# Mutating a nanobody against a DNA ligase D phosphoesterase domain

The target is a DNA ligase D 3'-phosphoesterase domain-containing protein from Actinomycetota, and the sequence used may be just one domain of it. The site spans several strands and their adjoining loops, mixing charged side chains with a few hydrophobic ones.

Target sequence: MPRYVIQLHQARSLHYDFRLEVDGVLRSWAVPKGPSEDPAEKRLAVQVPDHSLAHGDYEGPNVEIWDRGTYASLTDGSFAAALDNGHASFTLDGERLQGDWTLHRTSDGEKPQWLLIKKRA

Starting nanobody (VHH): QVQLQESGGGLVQPGGSLRLSCAASGLTYTPRFMSWYRQAPGKERELVATTGSSGSRAQYADSVKGRFTISRDNAKNTVSLQMNSLKPEDTAVYYCNLEIRISGRYKSYWGQGTQVTVSS

Predicted structure:
């Protein structure tokens, strides 16, 4: 099962780094308010550069692992292609988060903006 | 049974200070995270400050960084929030939160909340 990790990171601002293992790297989003389990809440997720798989285990003075686990794709075909097309659904099975989620891209550019949304059961 | 008792809320003028405290009883495990959240009327609950057990420093919402300080005392099972330079936008119910890792899952415990009102 591919993994996910959420790291709580205090840089210039406090944010959550949401990372999914895809094709040997961690595809990554900065989520300023963190994920919400309320399906009505659509949380901003700003795409950031991919990270190495080893980075998902990192903890340091300003970084703590907030959640970790595995995920399963809910998309037909390639999950990487779904992310590239700006809409991907998946199931989380983690220490904190469970259930079905969606990442949906809302703007392109150097720092694409997405929404991270908990799907209704 | 885990119980959280909060204290220290109240009415204060802008620029003033308050110290919130939360005492936990009935713990069988050391909490992974001890945190303060707040909720203003009509807004979602937001993380204010958190401190973990993994050696990381305390972390703060941008709106309170430099003004608020979280501290925890594991021997007494307490978490405190020193709030300085208070502003009207800090008005909210403040909630103590503990998160304990049990069998690969987190259990979250909440206090009843304490009102903080910053008003001239």
């Amino acid at each position: 099962m591919p993994r996910y990790v959420i790291q709580l990171h205090q840089a210039r601002s406090l944010h959550y780094d949401f990372r999914l293992e895809v094709d040997g790297v961690l595809r990554s989003w900065a989520v300023p308010k963190g994920p919400s389990e309320d399906p009505a809440e659509k949380r901003l997720a700003v795409q950031v550069p991919d990270h190495s798989l080893a980075h998902g285990d990192y903890e340091g003075p300003n970084v703590e692992i907030w959640d970790r686990g595995t995920y399963a794709s809910l998309t037909d075909g390639s999950f990487a292609a779904a992310l590239d097309n700006g809409h991907a659904s998946f199931t989380l099975d983690g220490e904190r988060l469970q259930g079905d989620w969606t990442l949906h891209r809302t703007s392109d550019g150097e720092k694409p903006q997405w929404l991270l949304i908990k799907k209704r059961a | 049974q885990v119980q959280l008792q909060e204290s220290g809320g109240g009415l204060v003028q802008p620029g003033g200070s308050l110290r919130l405290s939360c005492a936990a009883s009935g713990l069988t495990y050391t909490p992974r995270f001890m945190s303060w959240y707040r909720q203003a009327p009509g807004k979602e609950r937001e993380l204010v400050a958190t401190t973990g057990s993994s050696g990381s420093r305390a972390q703060y919402a941008d709106s309170v960084k430099g003004r608020f300080t979280i501290s925890r005392d594991n021997a007494k099972n307490t978490v405190s929030l020193q709030m300085n330079s208070l502003k009207p936008e800090d008005t909210a119910v403040y909630y103590c939160n503990l998160e304990i890792r049990i069998s690969g899952r987190y259990k979250s415990y909440w206090g009843q909340g304490t009102q903080v009102t910053v008003s001239s």

Numbering runs sequentially along each chain rather than following an antibody scheme. All structures and binding outcomes here are a model's predictions, not measurements.

At the start, the binder's CDR1 and CDR2 meet target E59, P61 and E64, while CDR2 and the nearby framework reach target L8, Q10, S13 and L14. CDR3 lies along the target stretch from D93 to Q98. Each trial mutates the running best and is compared with it.

## 1. Y106->F

Binder Y106, in CDR3, packs against target E95 and R96 and makes a backbone-to-backbone hydrogen bond with E95. Changing it to phenylalanine gives a predicted gain, and the mutation is carried forward.

F106 keeps all these contacts, so they do not explain the difference. The hydroxyl appears unnecessary, and a nonpolar side chain may sit more comfortably against the aliphatic parts of E95 and R96.

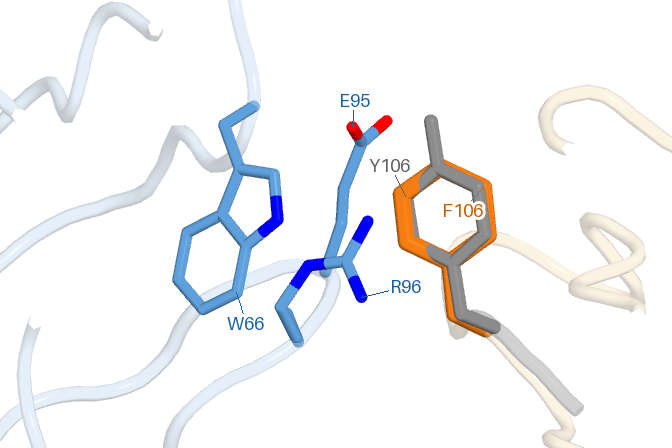
Y106->F beside target W66, E95 and R96, with the old side chain in gray, the new one in orange and target residues in blue. The close-ups each come from a single predicted structure, whose polar contacts are dashed; only those that persist from model to model count as bonds in the text.

## 2. G104->E and R105->K

In CDR3, G104 only grazes target E95. R105 forms a salt bridge with target D93, hydrogen-bonds to the G94 backbone and packs against Q98. The paired mutations produce a large predicted loss and are dropped.

The model can no longer place the binder confidently. Glutamate may be repelled by the acidic target loop, and lysine may not reproduce arginine's spread of interactions, but their effects cannot be separated.

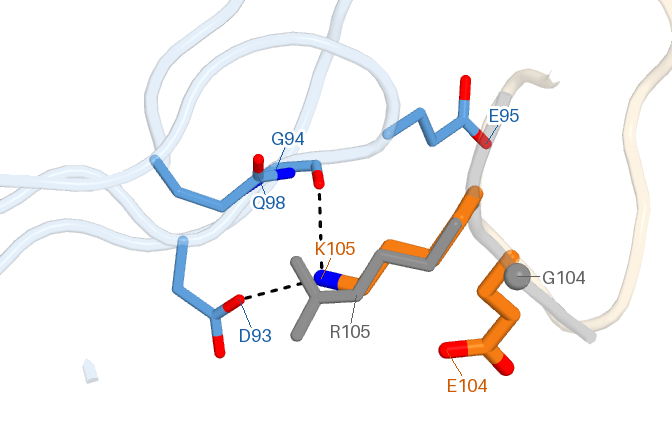
G104->E and R105->K with target D93, G94, E95 and Q98.

## 3. S56->G and G104->H

S56, in CDR2, hydrogen-bonds to target E64, while G104 in CDR3 makes only glancing contact with target E95. With both mutated, the modelled interface improves, and the pair joins the running best.

G56 gives up the hydrogen bond and just brushes target G60, P61 and E64. H104 lightly touches target G94 and E95. Such sparse contacts do not account for the gain, and this trial cannot assign it to either mutation.

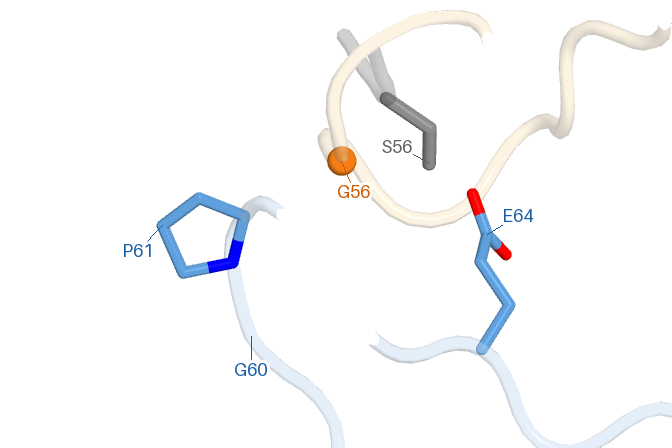
S56->G near target G60, P61 and E64.

## 4. G52->S and F106->H

G52, in CDR2, sits at the edge of contact with target E64. F106 in CDR3 packs against target E95 and R96 and shares a backbone hydrogen bond with E95. This combination is computed to be strongly unfavorable and is discarded.

No reliable pose emerges. Serine might crowd a tight part of CDR2, or histidine might be too polar for the packing at 106. Either or both could be responsible.

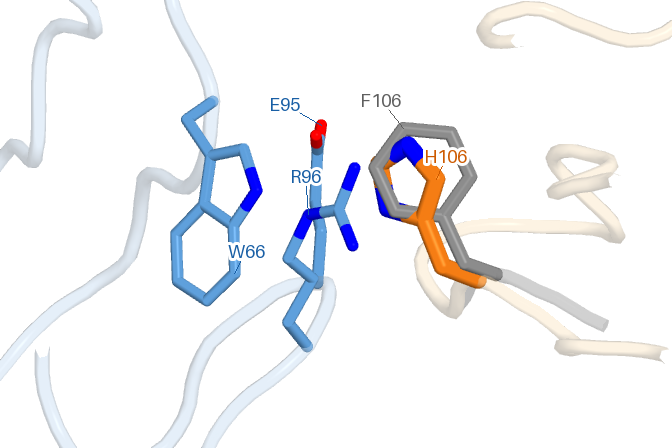
F106->H next to target W66, E95 and R96.

## 5. R57->P

R57, in CDR2, packs against target P61, and their backbones share a hydrogen bond. With proline here, the design is far less likely to bind, by the model, and the running best stands.

The binder's placement becomes uncertain. Proline lacks an amide hydrogen and restricts the backbone, so it may disrupt the pairing with P61 or distort CDR2.

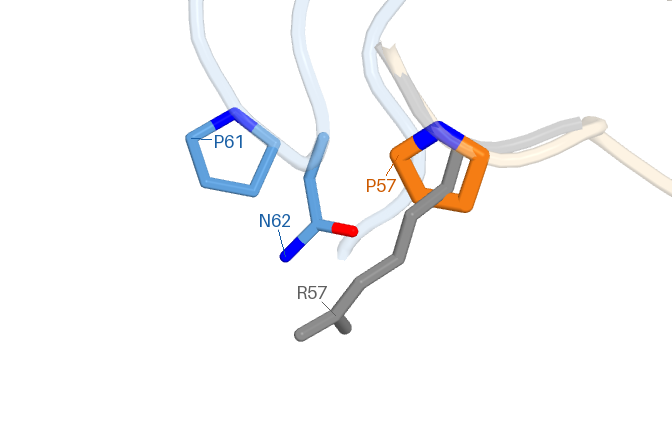
R57->P alongside target P61 and N62.

## 6. H104->F

H104, in CDR3, has only marginal contact with target G94 and E95. The phenylalanine variant scores far below the running best and is set aside.

The model finds no dependable pose, which is hard to explain from histidine's few contacts. Since glycine and histidine are both accommodated, a large, wholly nonpolar ring may suit this position poorly or alter the loop's shape.

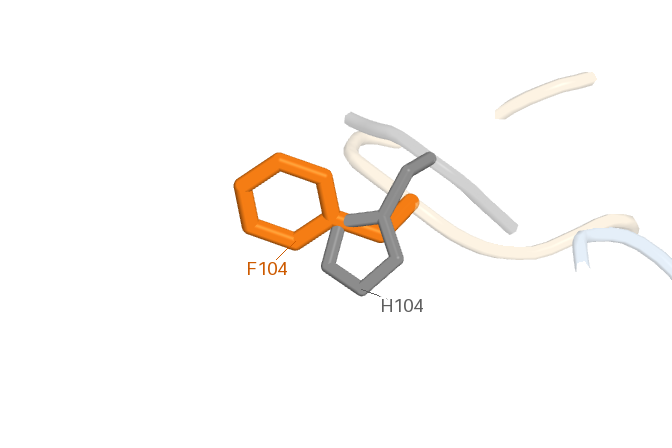
H104->F, with no target residue close enough to be drawn.

## 7. Q59->M

Binder Q59, in CDR2, hydrogen-bonds to the backbone of target L8 and packs against L8, Q10 and L14. Methionine brings a large predicted gain and is kept.

M59 loses the hydrogen bond but retains the packing and extends it to target N62, V63 and E64. Nearby, binder K65 now packs against target Q10 and bonds to the A11 backbone, while binder D62 loses a hydrogen bond to target S13. A flexible, nonpolar side chain probably fits among L8, L14 and V63 better than a polar amide does.

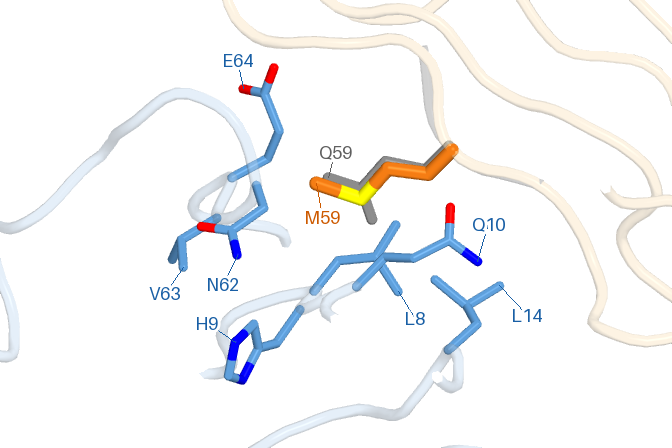
Q59->M among target L8, Q10, L14, N62, V63 and E64.

## 8. T50->I

T50, in CDR2, scarcely reaches target L8. The change to isoleucine is computed to be favorable and enters the running best.

I50 packs against L8. Binder R57 also gains a hydrogen bond to target N62, and binder D62 recovers its bond to target S13. Isoleucine keeps threonine's branched shape but is larger and nonpolar, so it likely extends the hydrophobic contact that M59 makes with the same leucine.

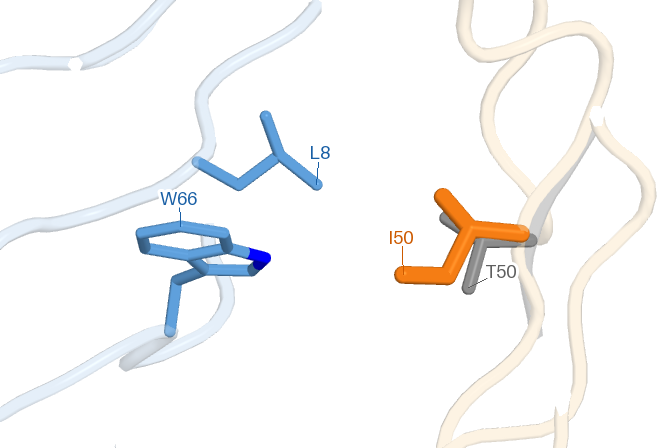
T50->I with target L8 and W66.

## 9. G56->S

G56 in CDR2 brushes target G60, P61 and E64, and this mutation restores the original serine. Predicted binding is essentially unchanged, so glycine stays.

S56 packs against P61 and E64 and again hydrogen-bonds to E64, without evident benefit. That bond may only repay the cost of displacing water. The tie hints that H104 supplied the gain in trial 3, although the surrounding design has since changed.

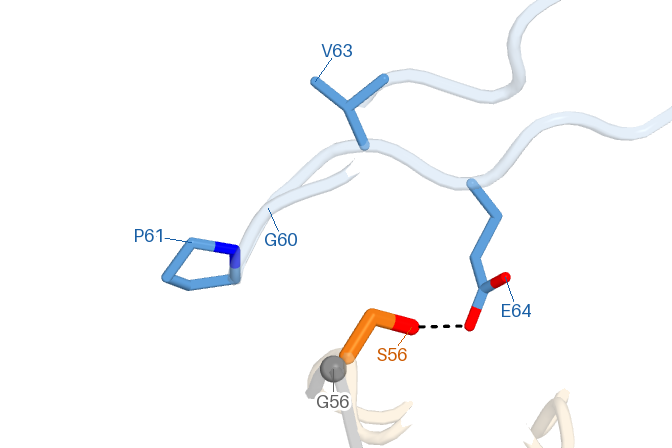
G56->S beside target G60, P61, V63 and E64.

## 10. R32->N

R32, in CDR1, forms salt bridges with target E59 and E64. On replacing it with asparagine, the modelled interface deteriorates sharply, and arginine is retained.

N32 has no lasting contact with the target, and neighboring binder F33 stops packing against target W66. A short, neutral side chain apparently cannot replace a long, positive one that spans both glutamates.

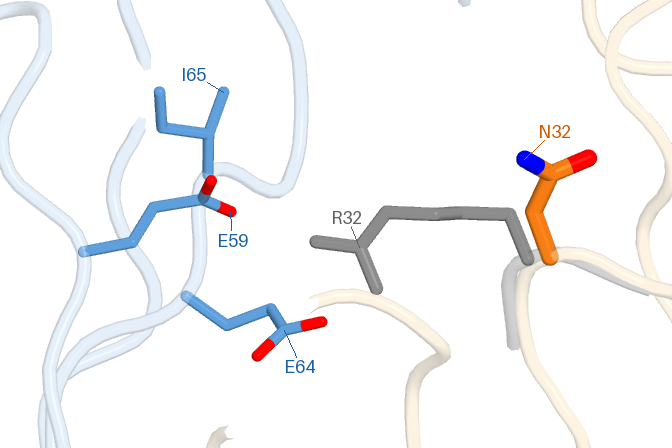
R32->N near target E59, E64 and I65.

## 11. R57->K

R57 in CDR2 now hydrogen-bonds to target N62, in addition to its packing and backbone bond with P61. Lysine scores about level with the running best and is not adopted.

K57 preserves both P61 interactions but loses the bond to N62. This suggests that the N62 bond is dispensable and that either long, basic side chain can serve.

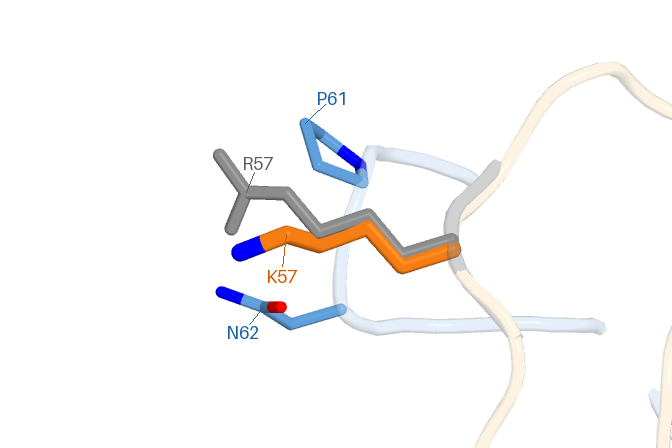
R57->K against target P61 and N62.

## 12. M59->Q

Binder M59, in CDR2, packs against target L8, Q10, L14, N62, V63 and E64. Returning it to glutamine results in a predicted loss, so methionine remains.

Q59 hydrogen-bonds to the backbones of L8 and Q10, but its packing shrinks to L8, Q10 and L14. Binder K65 also loses its bond to the target A11 backbone. As in trial 7, broad nonpolar packing seems to be worth more here than hydrogen bonds.

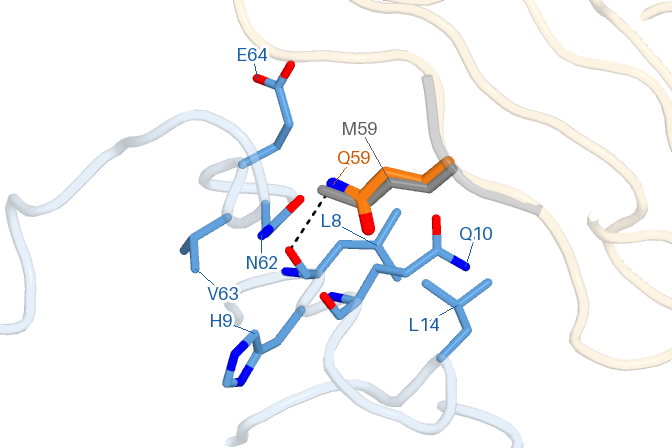
M59->Q surrounded by target L8, Q10, L14, N62, V63 and E64.

## 13. R57->V

R57 in CDR2 holds target P61 through packing and a backbone hydrogen bond, and also bonds to N62. Valine makes the design less likely to bind, by the model, and is left out.

V57 still packs against P61, but both hydrogen bonds disappear. Lysine gave up the N62 bond at no apparent cost, so the backbone bond is the likelier cause, which also fits the proline result. Losing positive charge near acidic target residues may contribute too.

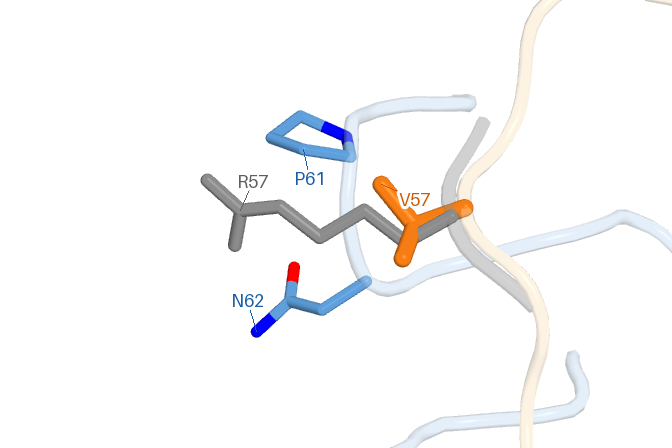
R57->V next to target P61 and N62.

## 14. F33->V

F33, in CDR1, packs against target E64 and W66 in the running best. The predicted loss with valine is large, and phenylalanine stays.

The model cannot settle on a binding pose. Valine is also hydrophobic, so the position probably needs the reach or flat aromatic face that phenylalanine offers to W66.

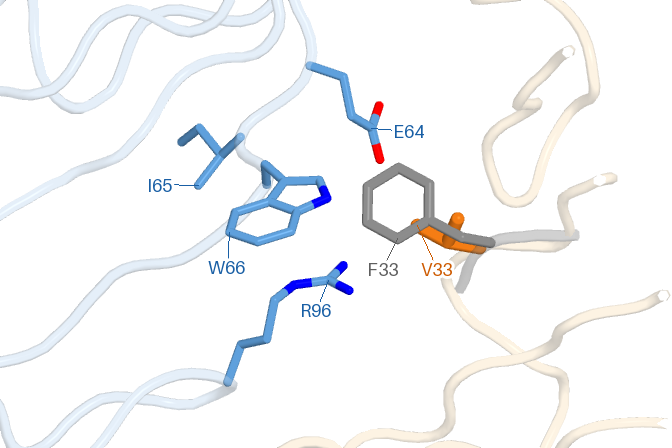
F33->V with target E64, I65, W66 and R96.

## 15. F106->L

F106 in CDR3 lies against target E95 and R96, with a backbone hydrogen bond to E95. Leucine is computed to be roughly neutral, leaving the running best as it is.

L106 makes the same contacts. Elsewhere, binder R32 gains a bond to the target I65 backbone, and binder R101 stops packing against E95. Position 106 seems to favor nonpolar bulk without requiring a ring.

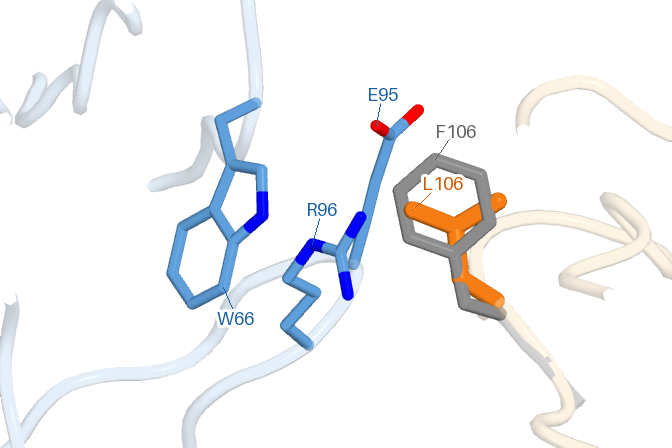
F106->L near target W66, E95 and R96.

## 16. R32->I

R32 in CDR1 bridges target E59 and E64, and here it becomes a hydrophobic isoleucine. The variant scores far below the running best and is dropped.

I32 makes no stable target contact. Binder R57 also loses its packing against target P61 and its bond to N62, and binder R101 no longer packs against target E95. With asparagine and isoleucine both costly, arginine's charge and reach likely anchor this region and help position other loops.

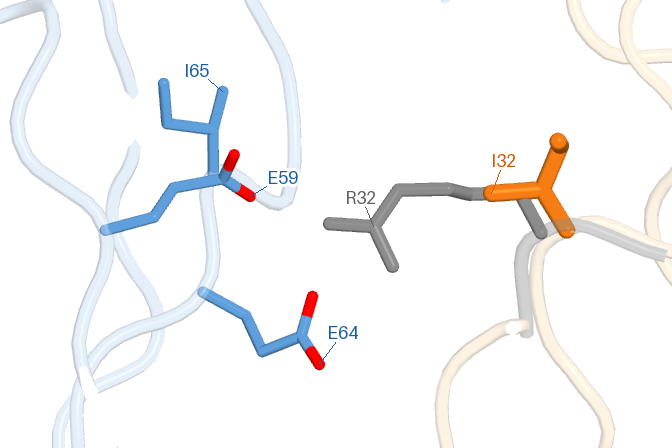
R32->I beside target E59, E64 and I65.

## 17. S54->G and G56->N

Both positions lie in CDR2, where S54 hydrogen-bonds to target E64 and G56 lightly touches target G60, P61 and E64. The modelled interface deteriorates, and neither mutation is kept.

Neither new residue contacts the target consistently. Binder R57 gains a salt bridge with E64 but loses its backbone bond to P61 and its bond to N62, while binder D62 loses its bond to target S13. CDR2 appears to shift, though the trial cannot show which mutation moves it.

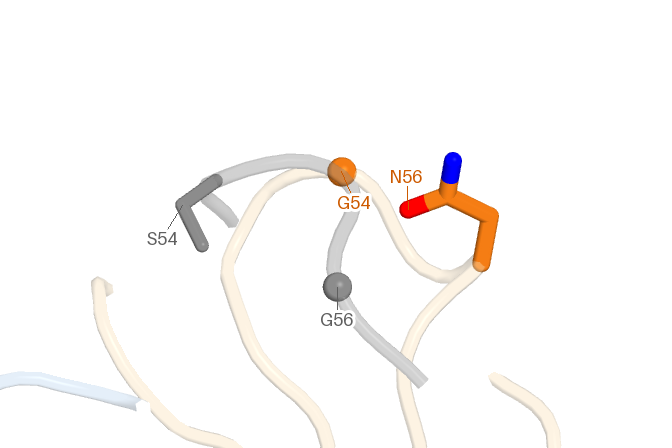
S54->G and G56->N, with the old binder laid onto the new pose and no target residue close enough to be drawn.

## 18. R101->K

R101, in CDR3, packs against target E95 and forms a salt bridge with it, but also lies near the like-charged target R68. Lysine makes no appreciable difference to predicted binding, and arginine is retained.

K101 keeps both interactions with E95 and avoids the close approach to R68. That repulsion is probably minor, and either basic residue appears adequate.

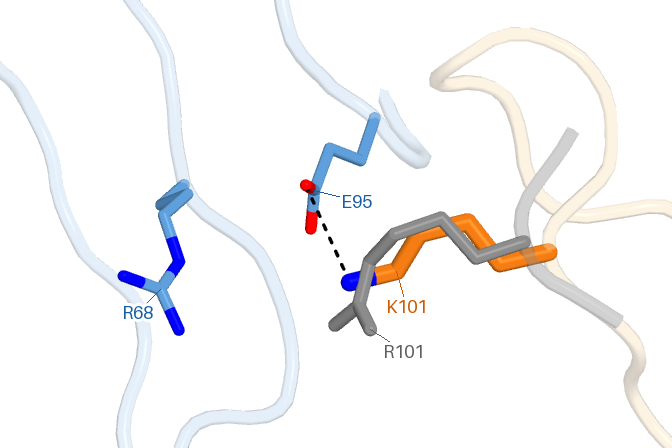
R101->K with target R68 and E95.

## The best design

The best design comes from trial 8 and carries T50->I, S56->G, Q59->M, G104->H and Y106->F. It scores far above the start, and its interface is predicted with confidence.

Final sequence: QVQLQESGGGLVQPGGSLRLSCAASGLTYTPRFMSWYRQAPGKERELVAITGSSGGRAMYADSVKGRFTISRDNAKNTVSLQMNSLKPEDTAVYYCNLEIRISHRFKSYWGQGTQVTVSS

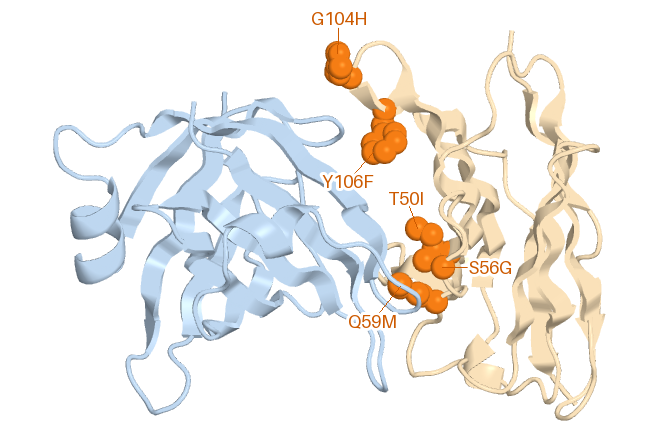
The whole final complex, with the target in pale blue, the binder in pale orange and side chains that differ from the start as orange spheres.

## What this target wants from a binder

The predictions favor nonpolar packing around target L8, L14 and V63. Methionine at binder position 59 gives the largest modelled gain, and isoleucine at 50 adds to it. Target E59 and E64 call for arginine at binder 32, with phenylalanine at 33 lying against E64 and W66. At binder 57, the model prefers arginine or lysine, both of which preserve the backbone bond to target P61.

In CDR3, phenylalanine or leucine suits 106, and arginine or lysine at 101 pairs with target E95. Binder R105 bridges to target D93 and binder E99 to target R96, though neither is tested alone. Glycine and serine are both acceptable at binder 56.

The predictions argue against asparagine or isoleucine at 32, valine at 33, proline or valine at 57, glutamine at 59 and phenylalanine at 104. The unfavorable paired mutations at 104 and 105, 52 and 106, and 54 and 56 count only against those combinations. Extra hydrogen bonds at 56 and 59 bring no predicted advantage, so contacts are better judged by how well their chemistry fits the site than by their number.